# Recognizing stage V sporulation protein S with an antibody Fv

A binder to stage V sporulation protein S, from bacteria of the Terrabacteria group, must reconcile different kinds of chemistry within one site. A helical face rich in glycine and alanine offers few side chains to grip. Around it lie leucines, a tyrosine and charged groups of both signs. The problem is to cover the nonpolar surface while compensating any polar group that loses its water.

The target, which may be one domain of the protein, has this sequence: METLRVSGKSRPNAVAGAIAALLRTQGEVEVQAIGPAAVNQAVKAIAIARGYIVPDQLDLQTQPAFVKLDLEEEERTAVRFTIASYKTQ

The starting antibody Fv has these heavy and light chains: VH: QVQLVQSGAEVKKPGASVKVSCKASGYTDTLYFIHWVRQAPGQGLEWMGYIIITYGAIKYNEKFKGKATMTSDTSASTAYMELSSLRSDDTAVYYCARQDYSVLYFGYWGQGTTVTVSS VL: DIVMTQSPSTLSASVGDRVTITCKASQSISDYVAWYQQKPGKAPKLLISDTSDLESGVPSRFSGSGSGTEFTLTISSLQPDDFATYFCQQAYLMIFTFGQGTKLEIK

The predicted pose of the binder on its target:
């Protein structure tokens, strides 16, 4: 499963494009965000990606969870979004 | 250092095909978009579509479906675009360009590949 | 398809002039606009992203503004290096359309 790391500077529309591309080819993708600005961009990207996959007769489900990341010898808490596509008929 | 290097110029007859390559180097990330953009002589830029090299995930501009076929080779970090049933109005410079998944715009461009279709 | 219409198609100006190039989108596209500079025989160079964000290494005399359907690129004091063709690009919904270009020529 591919993991996309999102920051407060990430453009939701661009991240949504990557989410949609991976859902079309892999059926799943993970997004990780540290801090409120990054979480905001991740949620927006997931919402936009739903619109992108409508022509493919797909929608998505996501499960947010807390995860601890070991970054530069420091443990940080992130929000992880596990995303899976399903057929809408 | 990020770099996109394209294959050399091609001269083709009508009805032939051509395959242009775009080798990406200097990247540590596995997920980015390689876009194809054409520019006919004296004309503007036209977006043709993109591919994600590592997954072969493709989106075409509808105008170029049936004309262009995009493929990739992950082990070579190379994107390809094949143009089929060439006509004189396919004469153009064909660029590849990189978009990182966190931004919307094309920060890195290949040098361009000139394709000339003449009888 | 979202159409980007640039005006003017050709602009003649002198060094030191303030110039403005306009792009009009056929529908609202928020701030998803970029501007590129292209010199003869060269690939386009990204100048401005997200309507107004200047790319690294781009001189501060370049600026962008706009929202919704109407966007501008401004060069506050034209320099010899600025004579080139300029393109706007929309990126709404990861579908990309360029304006037809504006050729900026020396008067």
């Amino acid at each position: 499963m591919e993991t996309l790391r999102v920051s407060g500077k990430s453009r939701p529309n661009a991240v949504a494009g990557a989410i949609a591309a991976l859902l079309r080819t892999q059926g799943e993708v993970e997004v990780q965000a540290i801090g409120p600005a990054a979480v905001n961009q991740a949620v927006k990207a997931i919402a936009i990606a739903r619109g992108y996959i409508v022509p493919d007769q797909l929608d998505l489900q996501t499960q947010p969870a807390f995860v601890k990341l070991d970054l530069e010898e420091e443990e940080r808490t992130a929000v992880r979004f596990t995303i899976a596509s399903y057929k809408t008929q | 250092q990020v770099q996109l290097v394209q294959s050399g110029a091609e001269v083709k007859k009508p009805g032939a095909s051509v395959k242009v390559s775009c080798k990406a180097s200097g990247y540590t990330d596995t997920l980015y978009f390689i876009h194809w953009v054409r520019q006919a002589p004296g004309q503007g830029l036209e977006w043709m579509g993109y591919i994600i090299i590592t997954y072969g995930a493709i989106k075409y501009n509808e105008k170029f479906k049936g004309k262009a076929t995009m493929t990739s080779d992950t082990s070579a970090s190379t994107a390809y675009m094949e143009l089929s049933s060439l006509r004189s109005d396919d004469t153009a410079v064909y660029y590849c360009a990189r978009q990182d998944y966190s931004v919307l715009y094309f920060g890195y461009w290949g040098q361009g590949t000139t394709v000339t279709v003449s009888s | 398809d979202i159409v980007m219409t640039q005006s003017p198609s050709t602009l003649s100006a002198s060094v030191g002039d303030r110039v403005t190039i306009t792009c009009k989108a056929s529908q609202s596209i928020s701030d998803y606009v970029a501007w590129y500079q292209q010199k003869p025989g060269k690939a386009p160079k990204l100048l401005i992203s997200d309507t107004s964000d200047l790319e690294s290494g781009v001189p501060s005399r370049f600026s962008g503004s706009g929202s919704g359907t109407e966007f501008t690129l401004t060069i506050s004091s034209l320099q010899p290096d600025d004579f080139a063709t300029y393109f706007c690009q929309q990126a709404y919904l990861m579908i990309f359309t360029f304006g037809q270009g504006t050729k900026l020529e020396i008067k």

Residues are numbered sequentially along each chain, not by an antibody convention. However plausible, the structures and binding effects described here are computed predictions, not measurements. Each mutant carries one substitution and is compared with the current lead, the best design so far, from which it is made.

## The light chain at the target's loop and helices

Light D31N is predicted to be a worse binder than the current lead, here the starting design. In CDR-L1, light D31 forms a salt bridge with R11, on a loop of the target. Asparagine has a similar size but no charge, and finds no stable partner. Target R11 pairs with light D53 instead and loses its packing against light Y32. The new ion pair apparently does not repay these losses.

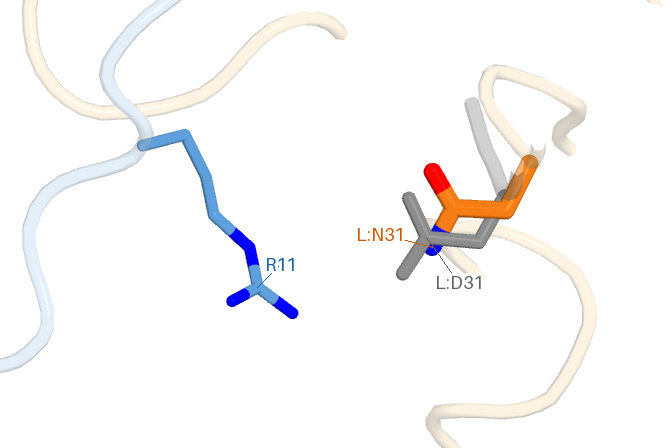
Light D31N near target R11, with the old side chain in gray, the new one in orange and the target in blue, as in all the close-ups. In every panel, a dashed line is a polar contact in that particular model; only those that persist from model to model count as bonds in the text.

When light D50E is put into CDR-L2, predicted affinity falls. Glutamate, like aspartate, lies against target R11 and forms a salt bridge with it. However, light Y32 no longer rests on that arginine, and heavy L31 parts from target L4. Charge alone seems insufficient: the extra methylene probably disturbs the arrangement around the arginine.

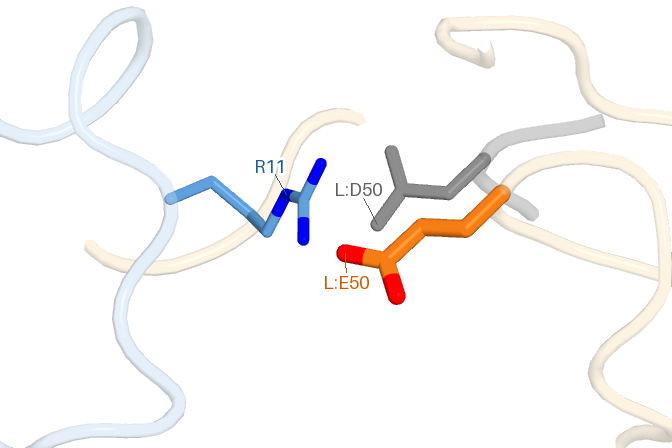
The light D50E substitution beside target R11.

In terms of modelled binding, light L93F leaves the binder about on par with the current lead. This CDR-L3 position leans against the target's helical Y52 whether it holds leucine or phenylalanine. The ring gains no further partner, suggesting that either nonpolar side chain serves. The lead keeps its leucine.

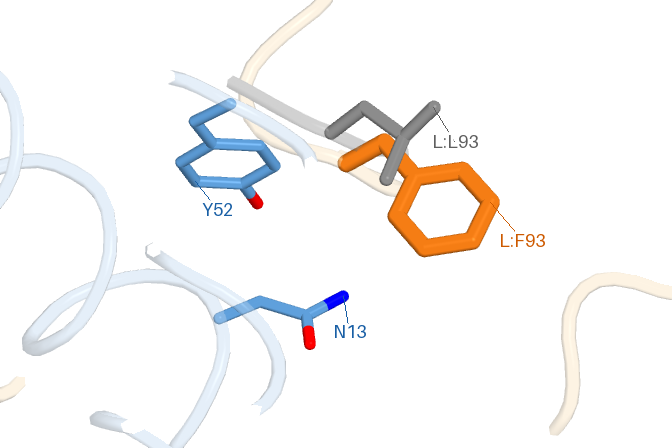
Light L93F with target N13 and Y52.

## The heavy chain over the helical face and its rim

For heavy F33M, the computed verdict is a severely impaired binder. The phenylalanine, in CDR-H1, covers target G17 and A18, where the lack of bulky side chains lets a flat ring approach the helix closely. Methionine retains only the contact with the alanine. A flexible chain is probably a poor replacement for a rigid face over this surface.

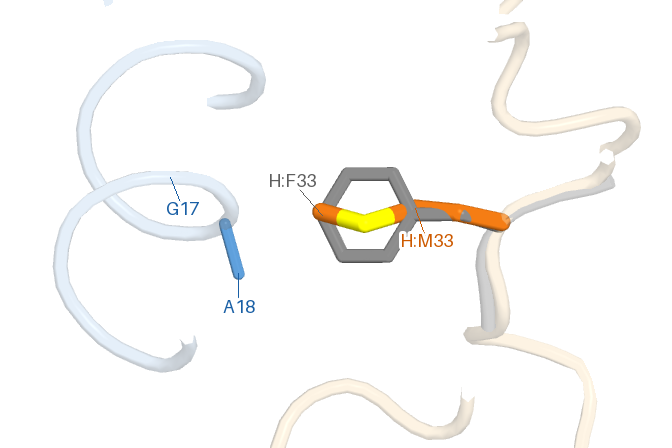
Heavy F33M against target G17 and A18.

If the binder is given heavy Y55F, it is expected to bind less strongly. This CDR-H2 tyrosine nestles against target E2, L22 and Q26, and forms a hydrogen bond to the glutamate. Phenylalanine preserves the packing but cannot make that bond. Because the residues differ only by a hydroxyl, the comparison points to the hydrogen bond as a useful part of the interface.

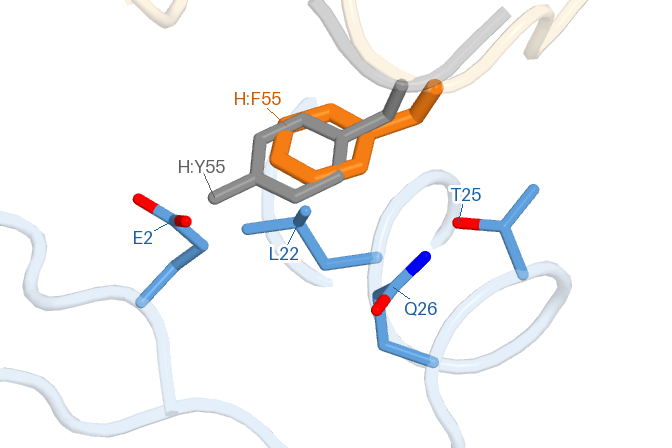
Heavy Y55F among target E2, L22, T25 and Q26.

The predicted outcome of heavy Q99I is a large loss in target engagement. The glutamine, in CDR-H3, only grazes target A14, yet the isoleucine mutant cannot be placed on the target with confidence. So slight a contact does not explain the result. The glutamine may support the shape of its loop in a way that a branched, nonpolar residue cannot.

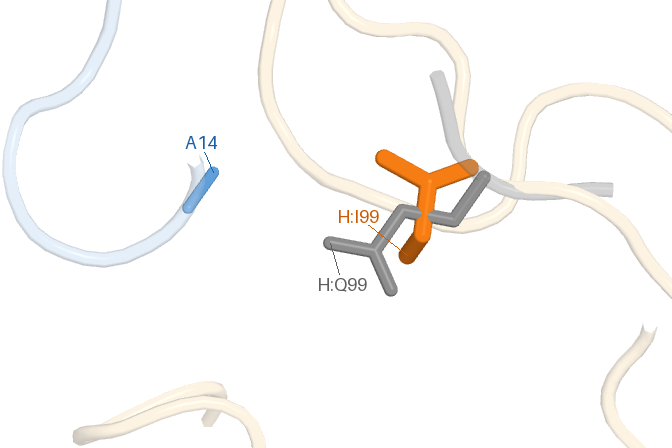
Heavy Q99I near target A14, with the mutant superimposed on the earlier design's pose.

Heavy Y55N is modelled as a poorer binder than the current lead. Asparagine can donate hydrogen bonds, but it is much shorter than tyrosine and makes none to target E2. It merely brushes target L22 and Q26, and heavy L31 also loses its hold on target L22. Polarity without reach appears to be of little use here.

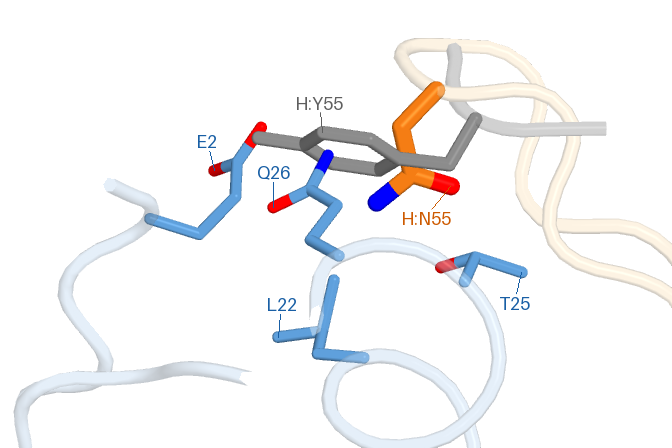
The heavy Y55N substitution with target E2, L22, T25 and Q26.

With heavy F33Y in the binder, computed affinity drops. The added hydroxyl forms hydrogen bonds to the backbone of target A14 and A18, but the ring's former packing over target G17 and A18 disappears. Light M94 also comes away from that glycine. Accommodating the hydroxyl seems to cost more in close nonpolar fit than the new bonds return.

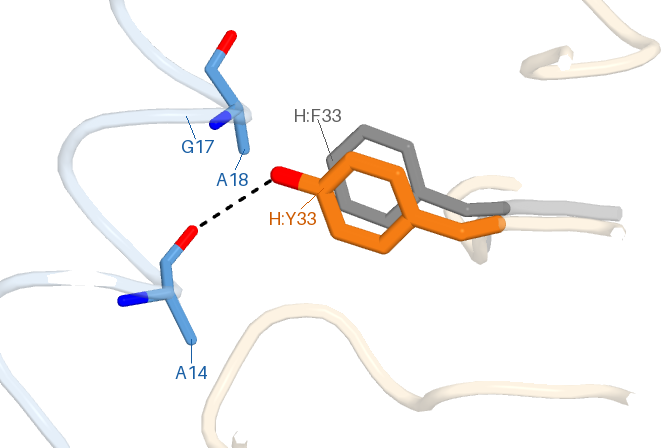
Heavy F33Y beside target A14, G17 and A18.

Heavy Y55M makes the binder inferior to the current lead in predicted binding. Methionine is long enough to lie against target E2, L22 and Q26, as tyrosine does, but the hydrogen bond to the glutamate is gone. As with phenylalanine, keeping the same neighbours appears not to make up for the missing donor.

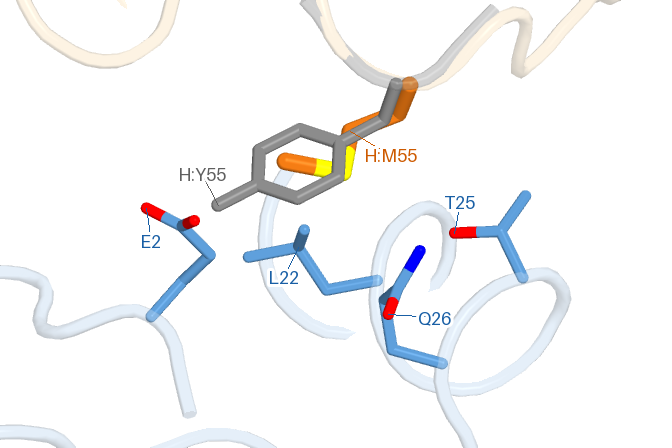
Heavy Y55M amid target E2, L22, T25 and Q26.

## The arginine site and the glycine patch

For light D50Y, the prediction is a greatly impaired binder. Tyrosine still lies alongside target R11 but cannot replace the aspartate's salt bridge. The arginine also loses its bridge to light D31 and its contact with light Y32, while gaining a bridge to light D53. Removing charge and adding bulk together probably disrupt this cluster more than lengthening the acid does.

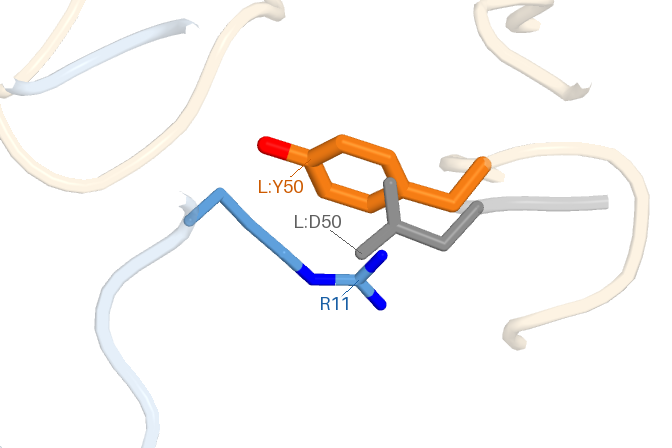
Light D50Y next to target R11.

A binder carrying heavy F33L is expected to hold the target less tightly. Leucine makes no persistent target contact where the ring covers target G17 and A18. Elsewhere, heavy A57 meets target T25 and heavy Y101 settles against target V15, while heavy L31 leaves target L22. These shifts might soften the loss, though the contacts do not clearly explain why leucine suffers less than methionine.

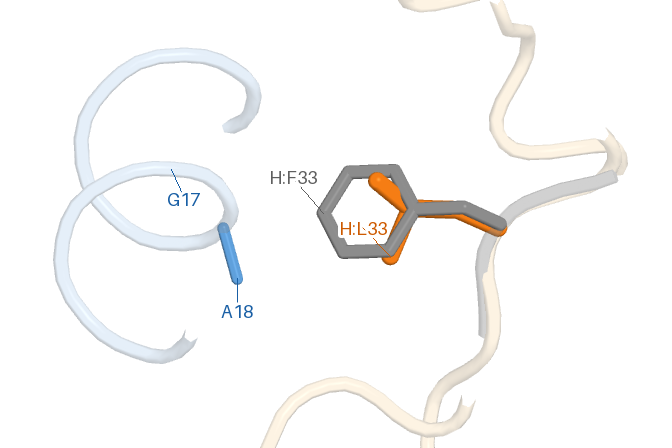
Heavy F33L facing target G17 and A18.

## CDR-H3 and the neighbouring heavy loops

The computed outcome of heavy Y101F is an improvement in binding. This CDR-H3 tyrosine rests against target L4 and offers its hydroxyl to the backbone of target R5, while its own backbone forms a hydrogen bond with that of target V15. Phenylalanine gives up the hydroxyl's bond, keeps the other interactions and adds packing against target V15 and A18.

Freed of its polar tether, the ring presumably sits better in the nonpolar space between strand and helix. The same chemical change brings no new packing at heavy position 55, which may account for the opposite result there. Heavy Y101F is carried forward in the current lead.

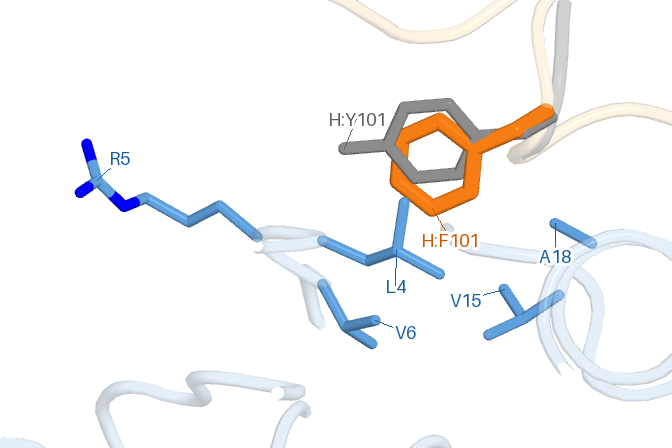
Heavy Y101F with target L4, R5, V6, V15 and A18.

Heavy Y55F, now made alongside heavy F101, is predicted to be a far worse binder than the current lead. The hydrogen bond to target E2 is again lost. This time the ring also parts from target Q26, leaving it against target E2 and L22 alone. That additional loss may contribute to the larger penalty, and it suggests that a substitution's cost depends on its background.

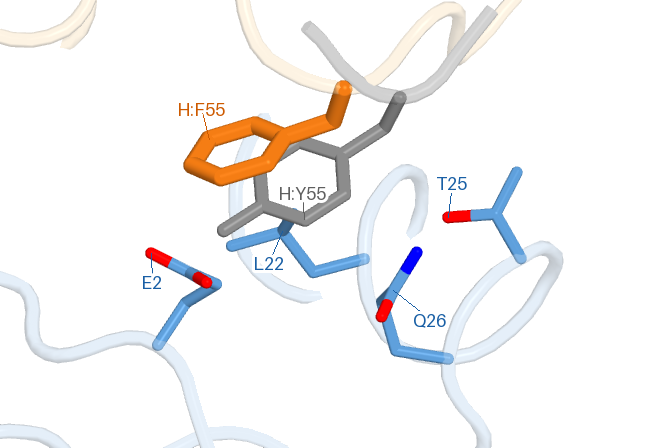
Heavy Y55F in the heavy F101 background, with target E2, L22, T25 and Q26.

When heavy V103M is introduced, predicted affinity roughly holds. Valine at this CDR-H3 position has only glancing contact with target A14. Methionine extends toward target K9 and R11 as well, but engages none of these residues firmly. The side chain seems to contribute little in either form, and valine stays.

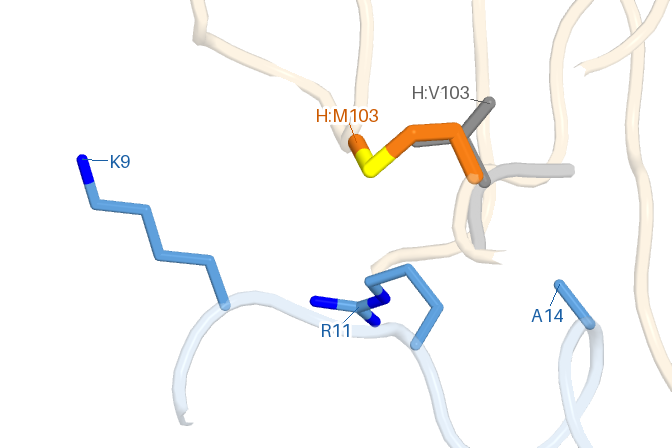
Heavy V103M near target K9, R11 and A14.

In terms of modelled binding, heavy L104S makes the binder superior to the current lead. The leucine, also in CDR-H3, presses against target N13 and A14, whereas serine only skims target R11 and A14. Meanwhile, light Y32 gains a hydrogen bond to the backbone of target N13. A reasonable inference is that the smaller residue relieves crowding and lets the light chain tyrosine reach the start of the helix. Heavy S104 joins heavy F101 in the current lead.

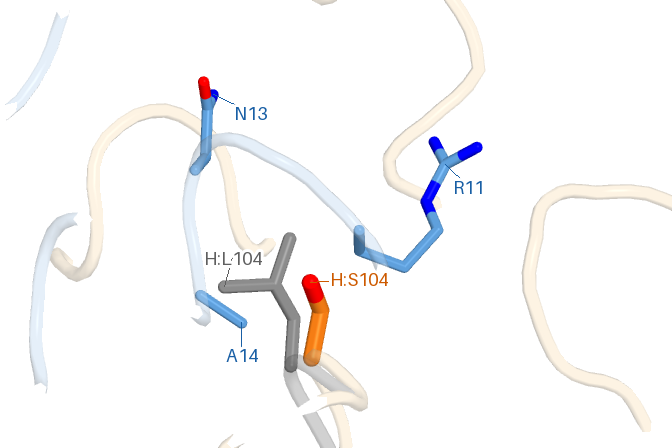
Heavy L104S with target R11, N13 and A14.

For heavy S104D, the computed verdict is a much weaker binder. In place of serine's light touch, aspartate fits against target R11 and N13, forms a salt bridge with the arginine, and makes hydrogen bonds to the asparagine and the backbone of target A14. The backbone of light A91 also bonds to target N13, but light Y32 loses its bond to that residue's backbone.

The added contacts alone would suggest a gain. They may be outweighed by the lost tyrosine bond and the cost of stripping water from a carboxylate, especially beside an arginine already served by light D31 and D50.

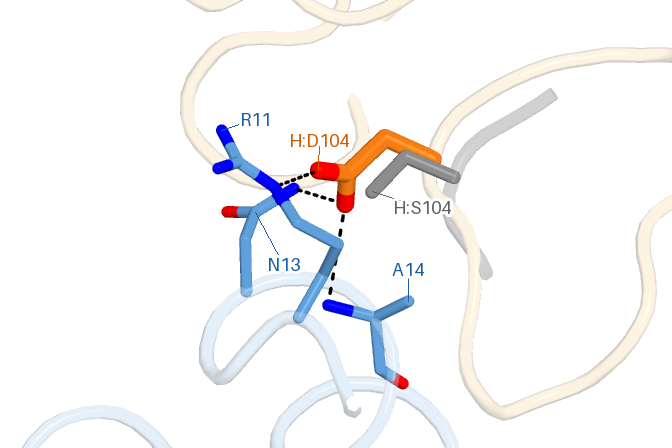
The heavy S104D substitution beside target R11, N13 and A14.

If the binder takes heavy Y55L, it is expected to bind far less strongly. Leucine keeps contact with target E2 but loses the hydrogen bond to it, along with the packing against target L22 and Q26. The bond from light Y32 to the backbone of target N13 disappears too. Leucine seems to offer neither the reach nor the polar tip that suits this rim.

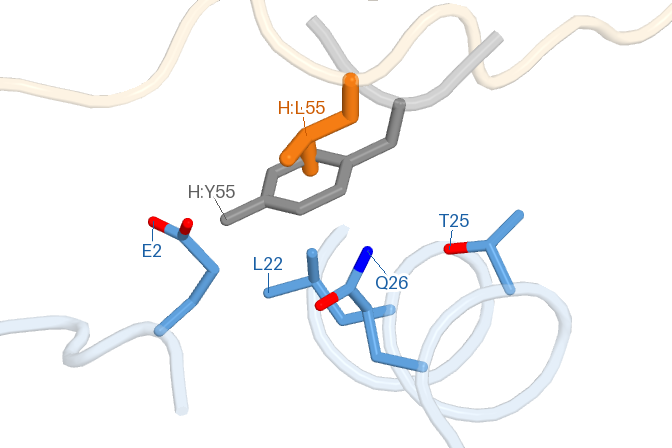
Heavy Y55L with target E2, L22, T25 and Q26.

The predicted result of heavy F33H is a large loss of binding. Histidine remains against target A18 but no longer covers target G17. Its ring is flat, yet smaller and more polar than phenylalanine's, so aromatic character alone appears inadequate. Every replacement tried at this position gives up the packing over that glycine.

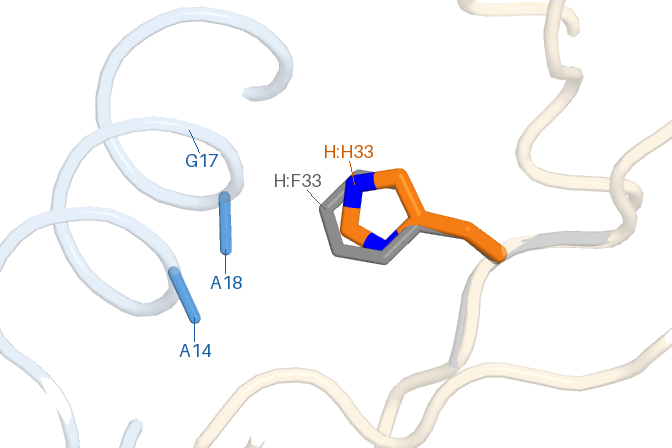
Heavy F33H near target A14, G17 and A18.

## The assembled interface

The best design overall combines heavy Y101F and heavy L104S with an unchanged light chain. It is predicted to bind far better than the starting design, and its interface is modelled with confidence.

Its sequences are: VH: QVQLVQSGAEVKKPGASVKVSCKASGYTDTLYFIHWVRQAPGQGLEWMGYIIITYGAIKYNEKFKGKATMTSDTSASTAYMELSSLRSDDTAVYYCARQDFSVSYFGYWGQGTTVTVSS VL: DIVMTQSPSTLSASVGDRVTITCKASQSISDYVAWYQQKPGKAPKLLISDTSDLESGVPSRFSGSGSGTEFTLTISSLQPDDFATYFCQQAYLMIFTFGQGTKLEIK

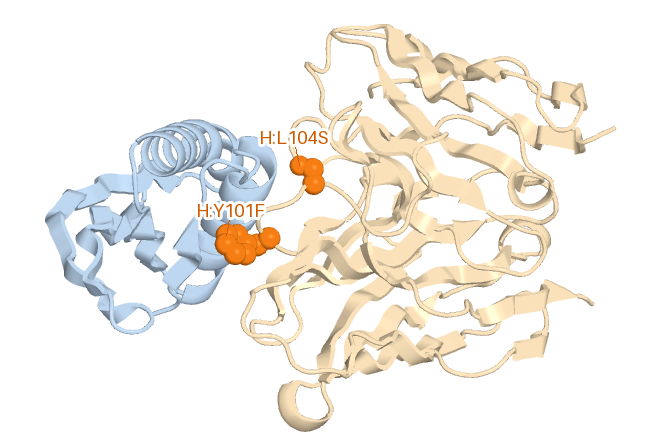
The whole final complex, with the target in pale blue, the binder in pale orange and the changed side chains, heavy F101 and S104, as orange spheres.

The predictions favor a nonpolar centre built from phenylalanines: heavy F33 over target G17 and A18, and heavy F101 among target L4, V15 and A18. Tyrosine is less suitable at both positions despite its extra hydrogen bonding, and methionine, leucine and histidine all fall short at heavy position 33. At the rim the preference reverses, and heavy position 55 calls for tyrosine, with a ring to meet target L22 and Q26 and a hydroxyl to reach target E2.

Around target R11, the predictions favor aspartates at light positions 31 and 50, together with a small, neutral serine at heavy position 104, which appears to let light Y32 bond to the target backbone. Heavy Q99 is best retained despite its scant contact, whereas light position 93 and heavy position 103 tolerate the larger nonpolar residues tried. The changes to avoid are neutralizing either light chain aspartate, lengthening light D50, adding an acid at heavy position 104, and trading close packing at the centre for extra polar contacts.